# Reshaping an antibody against an Xre/MbcA/ParS-like antitoxin

The target was an antitoxin Xre/MbcA/ParS-like toxin-binding domain-containing protein, possibly just one domain of it. Its site combined helical residues such as E17, R29 and E32 with a strand carrying F60, L61 and P62, plus nearby loops. The binder was an antibody Fv, numbered sequentially along each chain.

Target sequence: MNGQPINDQAWAAIRTEFTLPTLQQVRRRLSELMEDPEPVMRQLVRVFIDDGTFCPGFQFLPGGQLHPQVIELFGHALELDIPHNYFTLWMVTPSRALAGDRPVDHLKGDPAPLLRALESYRWR

Starting design: VH: EVQLVESGGGLVQPGGSLRLSCAASGFKFSLFKMHWVRQAPGKGLEWVASIDPKEDKTYYADSVKGRFTISADTSKNTAYLQMNSLRAEDTAVYYCARDEPHVFGPDTIEYWGQGTLVTVSS VL: DIQMTQSPSSLSASVGDRVTITCRASQSIYRYLAWYQQKPGKAPKLLIYSADYLHSGVPSRFSGSRSGTDFTLTISSLQPEDFATYYCQQYYTESYTFGQGTKVEIK

Modelled complex:
């Protein structure tokens, strides 16, 4: 993990607002909602906290489908070498590039402002 | 394909009791939370009670606690609302409703039945 | 309980008008806010969940937004089938609460 450690308060805030299930909890729940969870499992946004792998809840739609804009943004974040944990923090952090709004609150409409905000993100 | 059919409404005197039923089909009943939401004539929607059959957890609005009991029979795909000590202000159309499940966290209400009328009057 | 204060209680509008309905939560509910449409004699119909996500099959003229504890439903160009009563509802807690409703009537 490059950059400063993300503190426990940030993860607690995400858990409260969006949930932060473990990877295994997600697999179990998706298996209840669909016949084959593996295509969805392969696309998950994941964060790594201590020895655990977790999935931020803002990526899920009803029925266990993934939010297409979140998955698209994550793909771009990987192309930019942004670590998983910092991408997730970025999603919930107010940004000047979004006039003080959080990326997670802009998931409707034109994706271009979000992509530009992501490209300007200085996580290091 | 999801269907929710309420029954058991009718006229009852204050202090009386009624039991509403919500027959569900088109989904695996044990995986979904069920709700009762009521609407007094000319008034807005008021949530009444919820049950999670998988977790065997129930929740009630303050206005009905101690008087109403929500339950479910998963073998019959049916939710129930037992209403005791009925008052005139309980007069309403009672809707049965089902959540749309999320992976985790709070679920929205997506599917509604047609409603059944309960009238509490002398 | 979390109180949901909806305004206005009613409004009159013409086909083609832009309509805005607001809803305020008495405390933070994050984005766990849904909007419902109800026509007389019918059950409510989910329009928007998670503050601004359109439910399947809902026309794109409907939109939602959030600013803190203030939520807005907008109909960009009112159609004849949109004359109805609209409710907001918080689902952040297990004790769901609805706003009191907004009746949208033909002018």
């Amino acid at each position: 993990m490059n950059g400063q450690p993300i503190n426990d308060q940030a993860w607690a805030a995400i858990r409260t607002e969006f949930t932060l299930p473990t990877l295994q909890q997600v697999r179990r729940r998706l298996s209840e909602l669909m016949e084959d969870p593996e295509p969805v499992m392969r696309q998950l946004v994941r964060v790594f906290i201590d020895d655990g792998t977790f999935c931020p809840g803002f990526q899920f739609l009803p029925g266990g489908q993934l939010h297409p804009q979140v998955i698209e943004l994550f793909g771009h974040a990987l192309e930019l070498d942004i670590p998983h944990n910092y991408f997730t923090l970025w999603m919930v952090t107010p940004s000047r590039a979004l006039a003080g709004d959080r990326p997670v609150d802009h998931l409707k409409g034109d994706p271009a402002p979000l992509l530009r905000a992501l490209e300007s993100y200085r996580w290091r | 394909e999801v269907q929710l059919v309420e029954s058991g409404g009718g006229l009852v005197q204050p202090g009386g009791s009624l039991r509403l039923s919500c027959a569900a089909s088109g989904f695996k009943f044990s995986l979904f939370k069920m709700h009762w939401v009521r609407q007094a004539p000319g008034k807005g929607l008021e949530w009444v009670a919820s049950i999670d059959p998988k977790e065997d957890k129930t929740y009630y609005a303050d206005s009905v606690k101690g008087r109403f009991t929500i339950s479910a029979d998963t073998s019959k795909n049916t939710a129930y609302l037992q209403m005791n000590s009925l008052r005139a202000e309980d007069t309403a159309v009672y809707y049965c409703a089902r959540d749309e499940p999320h992976v985790f966290g709070p679920d929205t209400i997506e599917y509604w039945g047609q409603g059944t009328l309960v009238t509490v009057s002398s | 309980d979390i109180q949901m204060t909806q305004s206005p209680s009613s409004l009159s509008a013409s086909v083609g008008d832009r309509v805005t309905i607001t809803c305020r939560a008495s405390q933070s509910i994050y984005r766990y806010l849904a909007w419902y449409q109800q026509k007389p004699g019918k059950a409510p119909k989910l329009l928007i969940y998670s503050a601004d996500y359109l439910h399947s099959g809902v026309p794109s003229r409907f939109s939602g937004s959030r600013s803190g504890t203030d939520f807005t439903l907008t109909i960009s160009s009112l159609q004849p089938e949109d004359f109805a009563t609209y409710y907001c509802q918080q689902y952040y807690t297990e004790s769901y609460t609805f706003g009191q409703g907004t009746k949208v009537e033909i002018k």

Structures and outcomes alike were computed, with each change judged from a predicted interface and nothing measured.

## 1. Heavy-chain position 54

When K to R at heavy-chain position 54 was introduced, predicted binding tightened. In CDR-H2, lysine had formed a salt bridge with target E32 near the positive R28. Arginine kept the bridge and lay against target R29. Its flat tip can stack with another arginine despite their shared charge, which may explain the gain. This variant became the running best.

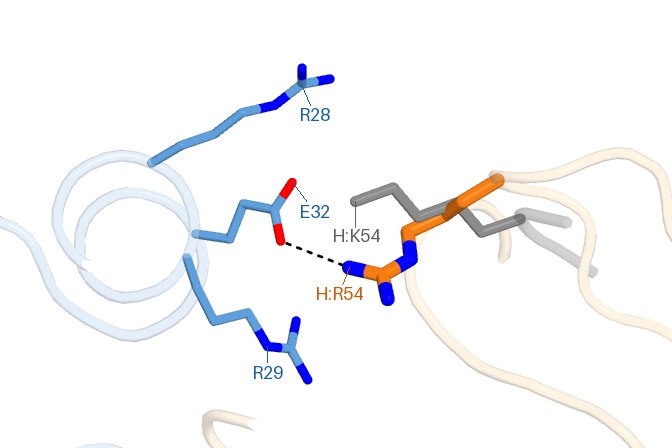
K to R at heavy-chain position 54, with the old side chain gray, the new one orange and target R28, R29 and E32 blue. In every panel, a dashed line is a polar contact in that particular model; a bond that most other predictions lack is treated as absent in the text.

## 2. Light-chain position 92

As for Y to R at light-chain position 92, the binder ended up with better predicted binding. Both side chains only grazed target T16 from CDR-L3, so the contacts did not explain the gain. The change was kept.

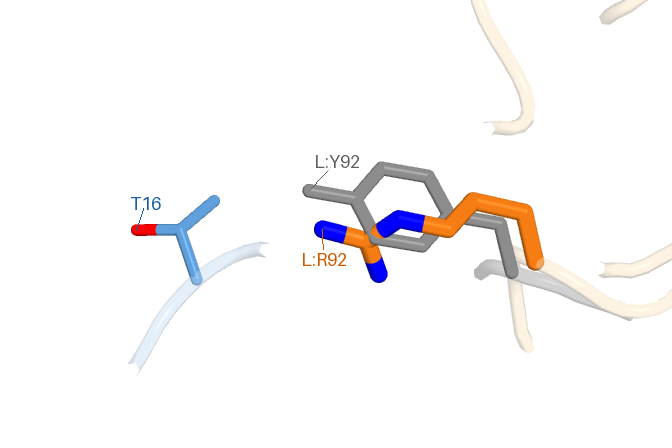
Y to R at light-chain position 92, beside target T16.

## 3. Heavy-chain position 100

With E to M at heavy-chain position 100, modelled binding improved. Both residues rested against target P62 from CDR-H3. A proline ring offers nothing to balance a negative charge, so nonpolar methionine was plausibly the better neighbor. The change was carried forward, though heavy-chain P101 traded target L33 for G63 and heavy-chain H102 lost touch with P62.

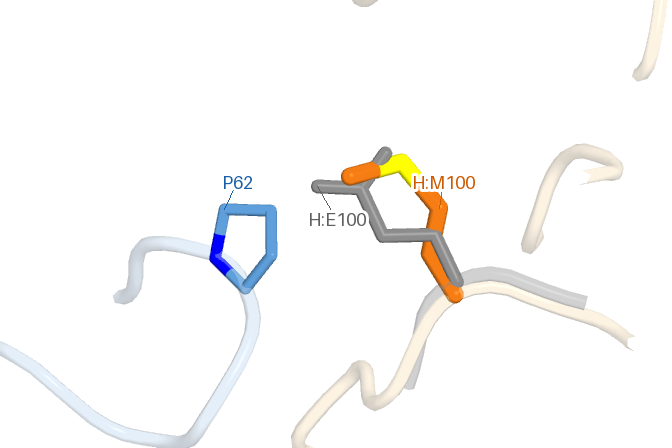
E to M at heavy-chain position 100, beside target P62.

## 4. Heavy-chain position 101

When P to L at heavy-chain position 101 was introduced, predicted binding stayed steady. Proline had nestled against target P62 and G63, whereas leucine leaned on L33. The backbone hydrogen bond to G63 survived, and one nonpolar contact apparently stood in for another. The running best kept proline.

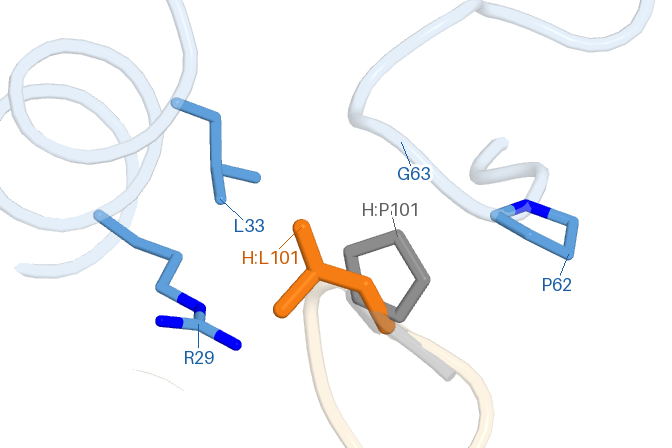
P to L at heavy-chain position 101, with target R29, L33, P62 and G63.

## 5. Light-chain position 52

As for D to N at light-chain position 52, the binder was predicted to bind about as well as before. Asparagine lost some contact with target K108 but kept the backbone-mediated hydrogen bond to it. The negative charge on this CDR-L2 residue therefore seemed to add little. The change was not kept.

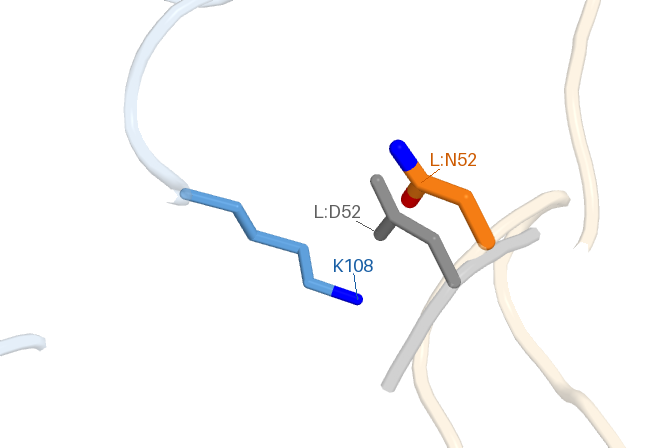
D to N at light-chain position 52, beside target K108.

## 6. Heavy-chain positions 31 and 101, light-chain position 49

With L to F at heavy-chain position 31, P to V at heavy-chain position 101 and Y to R at light-chain position 49, predicted binding weakened sharply. The original residues had touched target E32, P62 and G63. The new complex could not be modelled reliably, leaving no contacts to compare and no single change to blame. All were discarded.

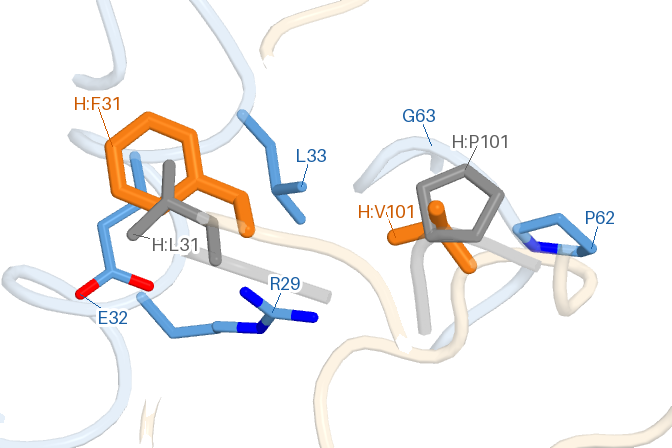
P to V at heavy-chain position 101 and L to F at heavy-chain position 31, with target R29, E32, L33, P62 and G63.

## 7. Heavy-chain position 54

When R to E at heavy-chain position 54 was introduced, predicted binding loosened. Arginine had sat near target R29, no longer showing its bridge to E32 in the running best. Glutamate put a negative charge beside the negative E32, and repulsion was the likely cost. Arginine stayed.

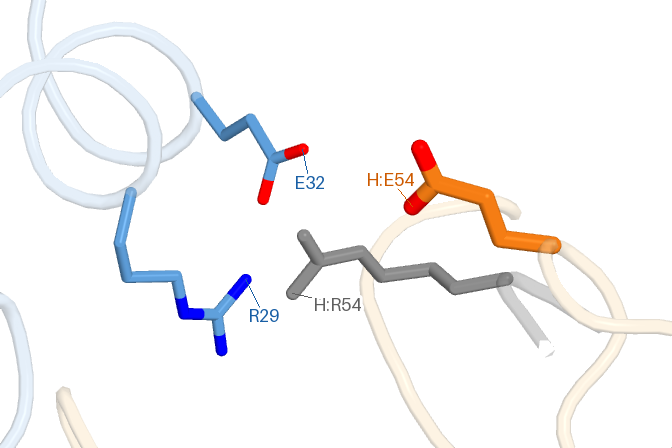
R to E at heavy-chain position 54, with target R29 and E32.

## 8. Heavy-chain position 102

As for H to I at heavy-chain position 102, predicted binding ended up about the same. Isoleucine kept the backbone hydrogen bond to target R29 and added nonpolar contact with F60 and L61. However, heavy-chain V103 lost its own bond to R29 and heavy-chain F104 left target T19, perhaps cancelling the benefit. The running best was unchanged.

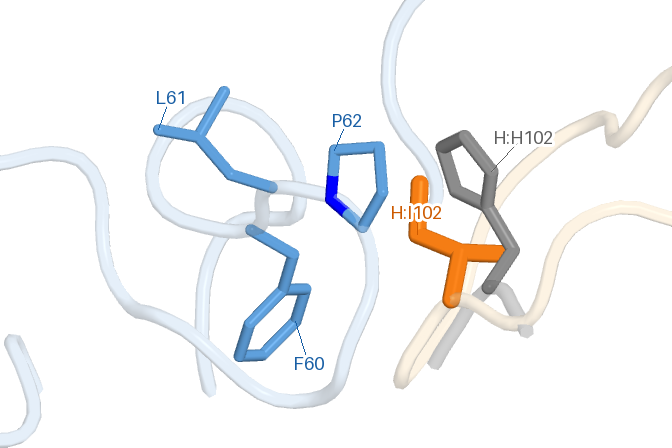
H to I at heavy-chain position 102, with target F60, L61 and P62.

## 9. Light-chain position 30

With Y to R at light-chain position 30, modelled binding weakened greatly. In CDR-L1, tyrosine had lain against target E17. Arginine bonded to the backbone of target T16 instead, forming no salt bridge with E17, and light-chain Y32 lost its hydrogen bond to the E17 backbone. The ring probably helped seat this loop, and it was retained.

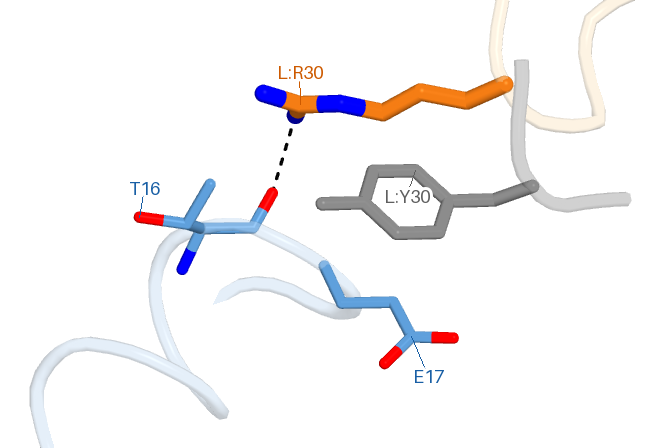
Y to R at light-chain position 30, with target T16 and E17.

## 10. Heavy-chain position 54, light-chain positions 32 and 49

When R to K at heavy-chain position 54, Y to T at light-chain position 32 and Y to F at light-chain position 49 were introduced, predicted binding became far looser. Lysine bridged to target E32, and phenylalanine preserved the framework contact with P62. The short threonine lost tyrosine's bond to the target E17 backbone. That loss was a plausible cause, but the variant also undid the earlier favorable change at heavy-chain position 54. Nothing was kept.

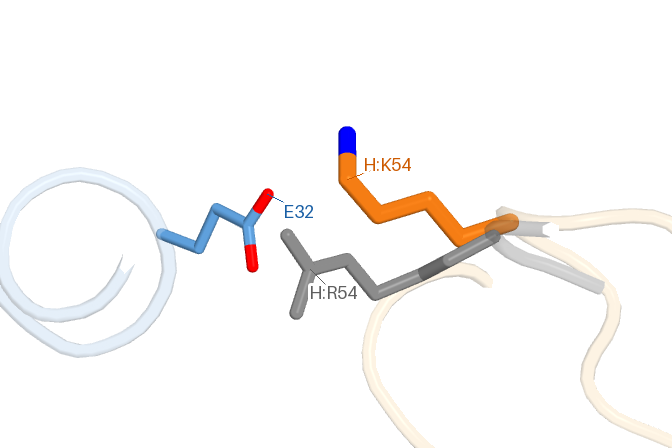
R to K at heavy-chain position 54, beside target E32, with the old binder laid onto the new pose.

## 11. Heavy-chain position 103, light-chain positions 49 and 53

As for V to Y at heavy-chain position 103, Y to K at light-chain position 49 and Y to F at light-chain position 53, the binder ended up with far worse predicted binding. Valine had fitted against target R29 and F60, light-chain Y49 had covered P62, and light-chain Y53 had hydrogen-bonded to H67. Crowding, an added charge or the missing hydroxyl could each have mattered, but the new arrangement was too uncertain to tell. The variant was dropped.

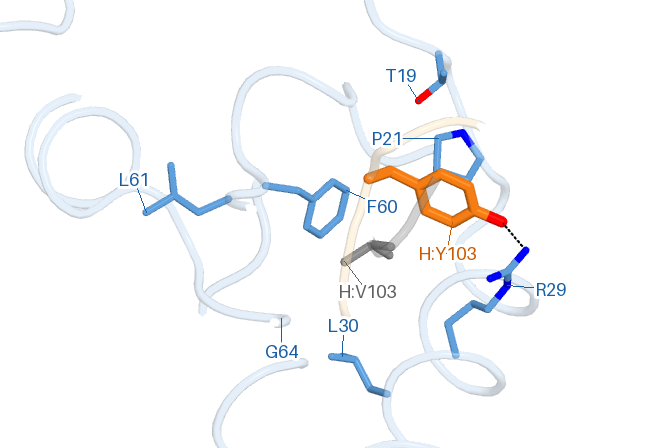
V to Y at heavy-chain position 103, with target residues including R29, L30, F60 and L61.

## 12. Heavy-chain position 54, light-chain positions 32 and 92

With R to H at heavy-chain position 54, Y to H at light-chain position 32 and R to S at light-chain position 92, predicted binding fell steeply. In the running best, light-chain Y32 and R92 bonded to the target backbone at E17 and T16, respectively. The histidines merely brushed target E32 and E17, and serine made no lasting contact. The shorter side chains seemed to lack reach, though their separate costs were unknown. None was adopted.

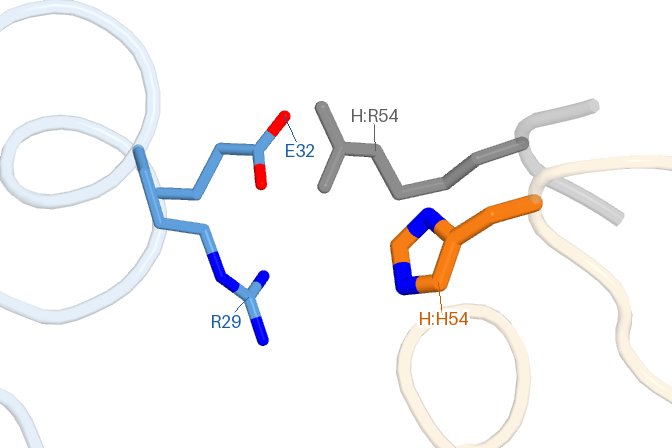
R to H at heavy-chain position 54, with target R29 and E32.

## 13. Heavy-chain positions 31 and 103, light-chain position 53

When L to Y at heavy-chain position 31, V to L at heavy-chain position 103 and Y to W at light-chain position 53 were introduced, modelled binding became much looser. Tyrosine still met target E32, leucine added L30, and tryptophan spread over L61, H67 and K108. Yet the hydrogen bonds from heavy-chain position 103 to target R29 and from light-chain position 53 to H67 disappeared. Extra bulk may have cost precise fit. The running best stood.

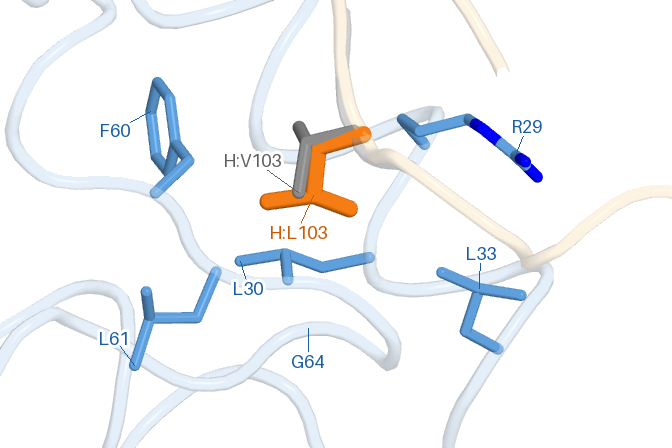
V to L at heavy-chain position 103, with target residues including R29, L30 and F60.

## 14. Heavy-chain positions 31, 102 and 105

As for L to I at position 31, H to M at position 102 and G to L at position 105, all heavy-chain changes, the binder was predicted to bind better. Isoleucine kept the contact with target E32. Methionine retained the backbone bond to R29 and reached L61 and P62. Where glycine had skimmed target T19, leucine settled against F18 and G57.

The added nonpolar contact plausibly outweighed losses elsewhere, including the bond from heavy-chain V103 to target R29, although no change could be credited alone. All three entered the running best.

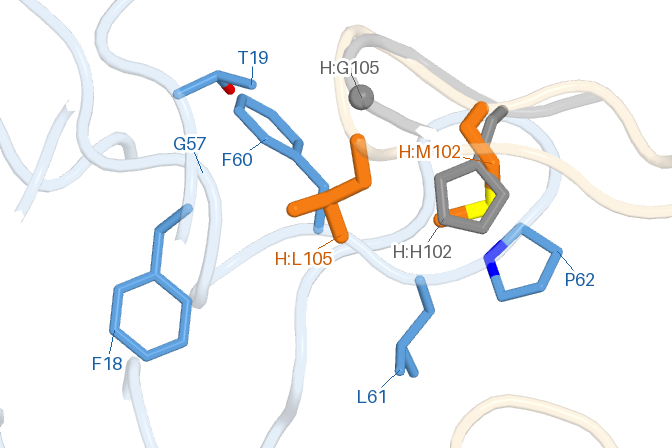
H to M at heavy-chain position 102 and G to L at heavy-chain position 105, with target residues including F18, G57, L61 and P62.

## 15. Heavy-chain position 105

With L to F at heavy-chain position 105, predicted binding weakened. Phenylalanine gave up leucine's contacts with target F18 and G57 and only glanced off T19, while heavy-chain F104 lost contact with target R29. The rigid ring apparently could not fit where leucine had, so leucine remained.

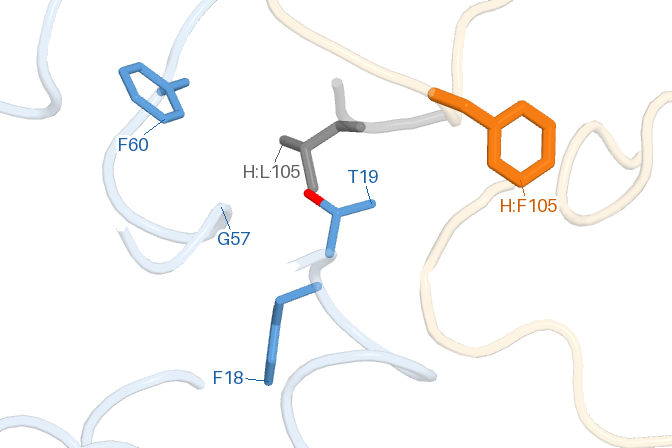
L to F at heavy-chain position 105, with target F18, T19, G57 and F60.

## 16. Heavy-chain position 101

When P to K at heavy-chain position 101 was introduced, predicted binding loosened. Lysine kept proline's contact with target L33 and backbone bond to G63, but heavy-chain M102 lost its bond to R29. Since leucine had been tolerated earlier, a positive charge in this nonpolar spot seemed a likelier problem than losing proline's rigidity. The change was dropped.

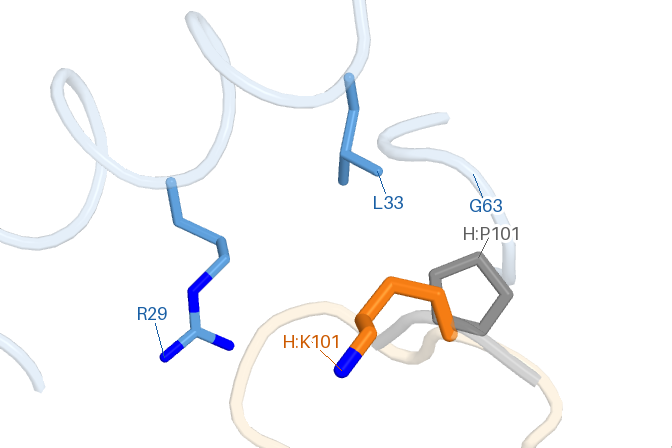
P to K at heavy-chain position 101, with target R29, L33 and G63.

## 17. Heavy-chain position 104

As for F to W at heavy-chain position 104, predicted binding ended up about level. Phenylalanine had rested against target T19, P21, Q25 and R29. Tryptophan kept P21 and Q25, hydrogen-bonded to T19 and the Q25 backbone, and lost R29. The exchange appeared roughly even, and phenylalanine stayed.

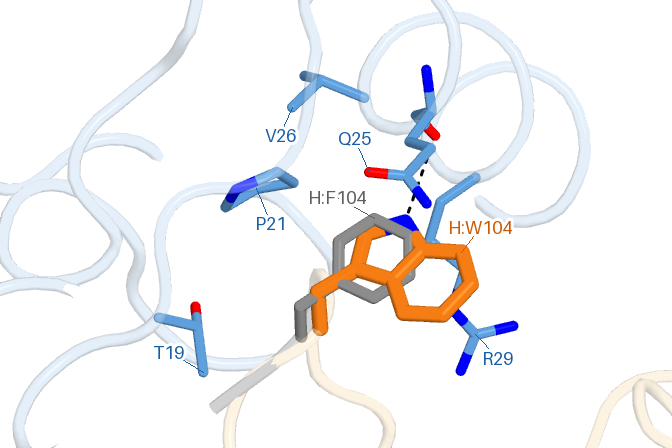
F to W at heavy-chain position 104, with target T19, P21, Q25, V26 and R29.

## What this target wants from a binder

The overall best was variant 14, with a confidently modelled interface and far better predicted binding than the start. It carried heavy-chain I31, R54, M100, M102 and L105, plus light-chain R92.

Final design: VH: EVQLVESGGGLVQPGGSLRLSCAASGFKFSIFKMHWVRQAPGKGLEWVASIDPREDKTYYADSVKGRFTISADTSKNTAYLQMNSLRAEDTAVYYCARDMPMVFLPDTIEYWGQGTLVTVSS VL: DIQMTQSPSSLSASVGDRVTITCRASQSIYRYLAWYQQKPGKAPKLLIYSADYLHSGVPSRFSGSRSGTDFTLTISSLQPEDFATYYCQQYRTESYTFGQGTKVEIK

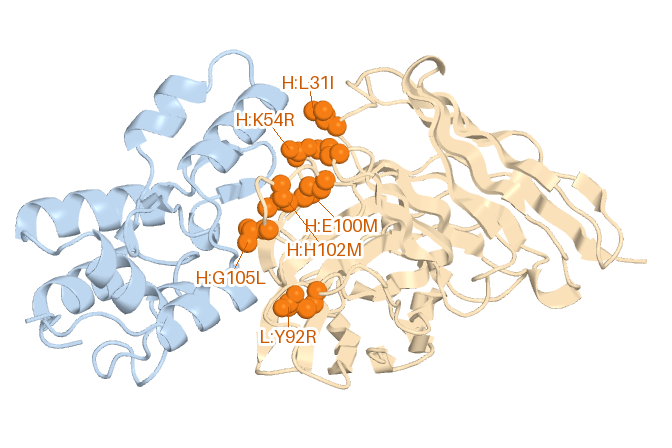
The whole final complex, with the target pale blue, the binder pale orange and side chains that differ from the start as orange spheres.

The predictions favored a largely nonpolar CDR-H3 at the center of the interface. In the heavy chain, that meant methionine at 100 against target P62, proline or leucine at 101, and an aromatic at 104 over target P21 and Q25. Leucine at 105 suited target F18 and G57. M102, V103 and I31 belonged to the best combination, though their individual contributions were untested. Heavy-chain position 54 preferred arginine near target R29 and E32.

In the light chain, the predictions favored Y30 against target E17 and arginine at 92 near T16, while position 52 accepted aspartate or asparagine. Y32, Y49 and Y53 looked worth preserving for their contacts with target E17, P62 and H67, although they were only replaced alongside other changes.

The predictions argued against glutamate at heavy-chain 54 or 100, lysine at heavy-chain 101, phenylalanine at heavy-chain 105 and arginine at light-chain 30. Across the site, they rewarded well-fitted side chains more than bulk alone.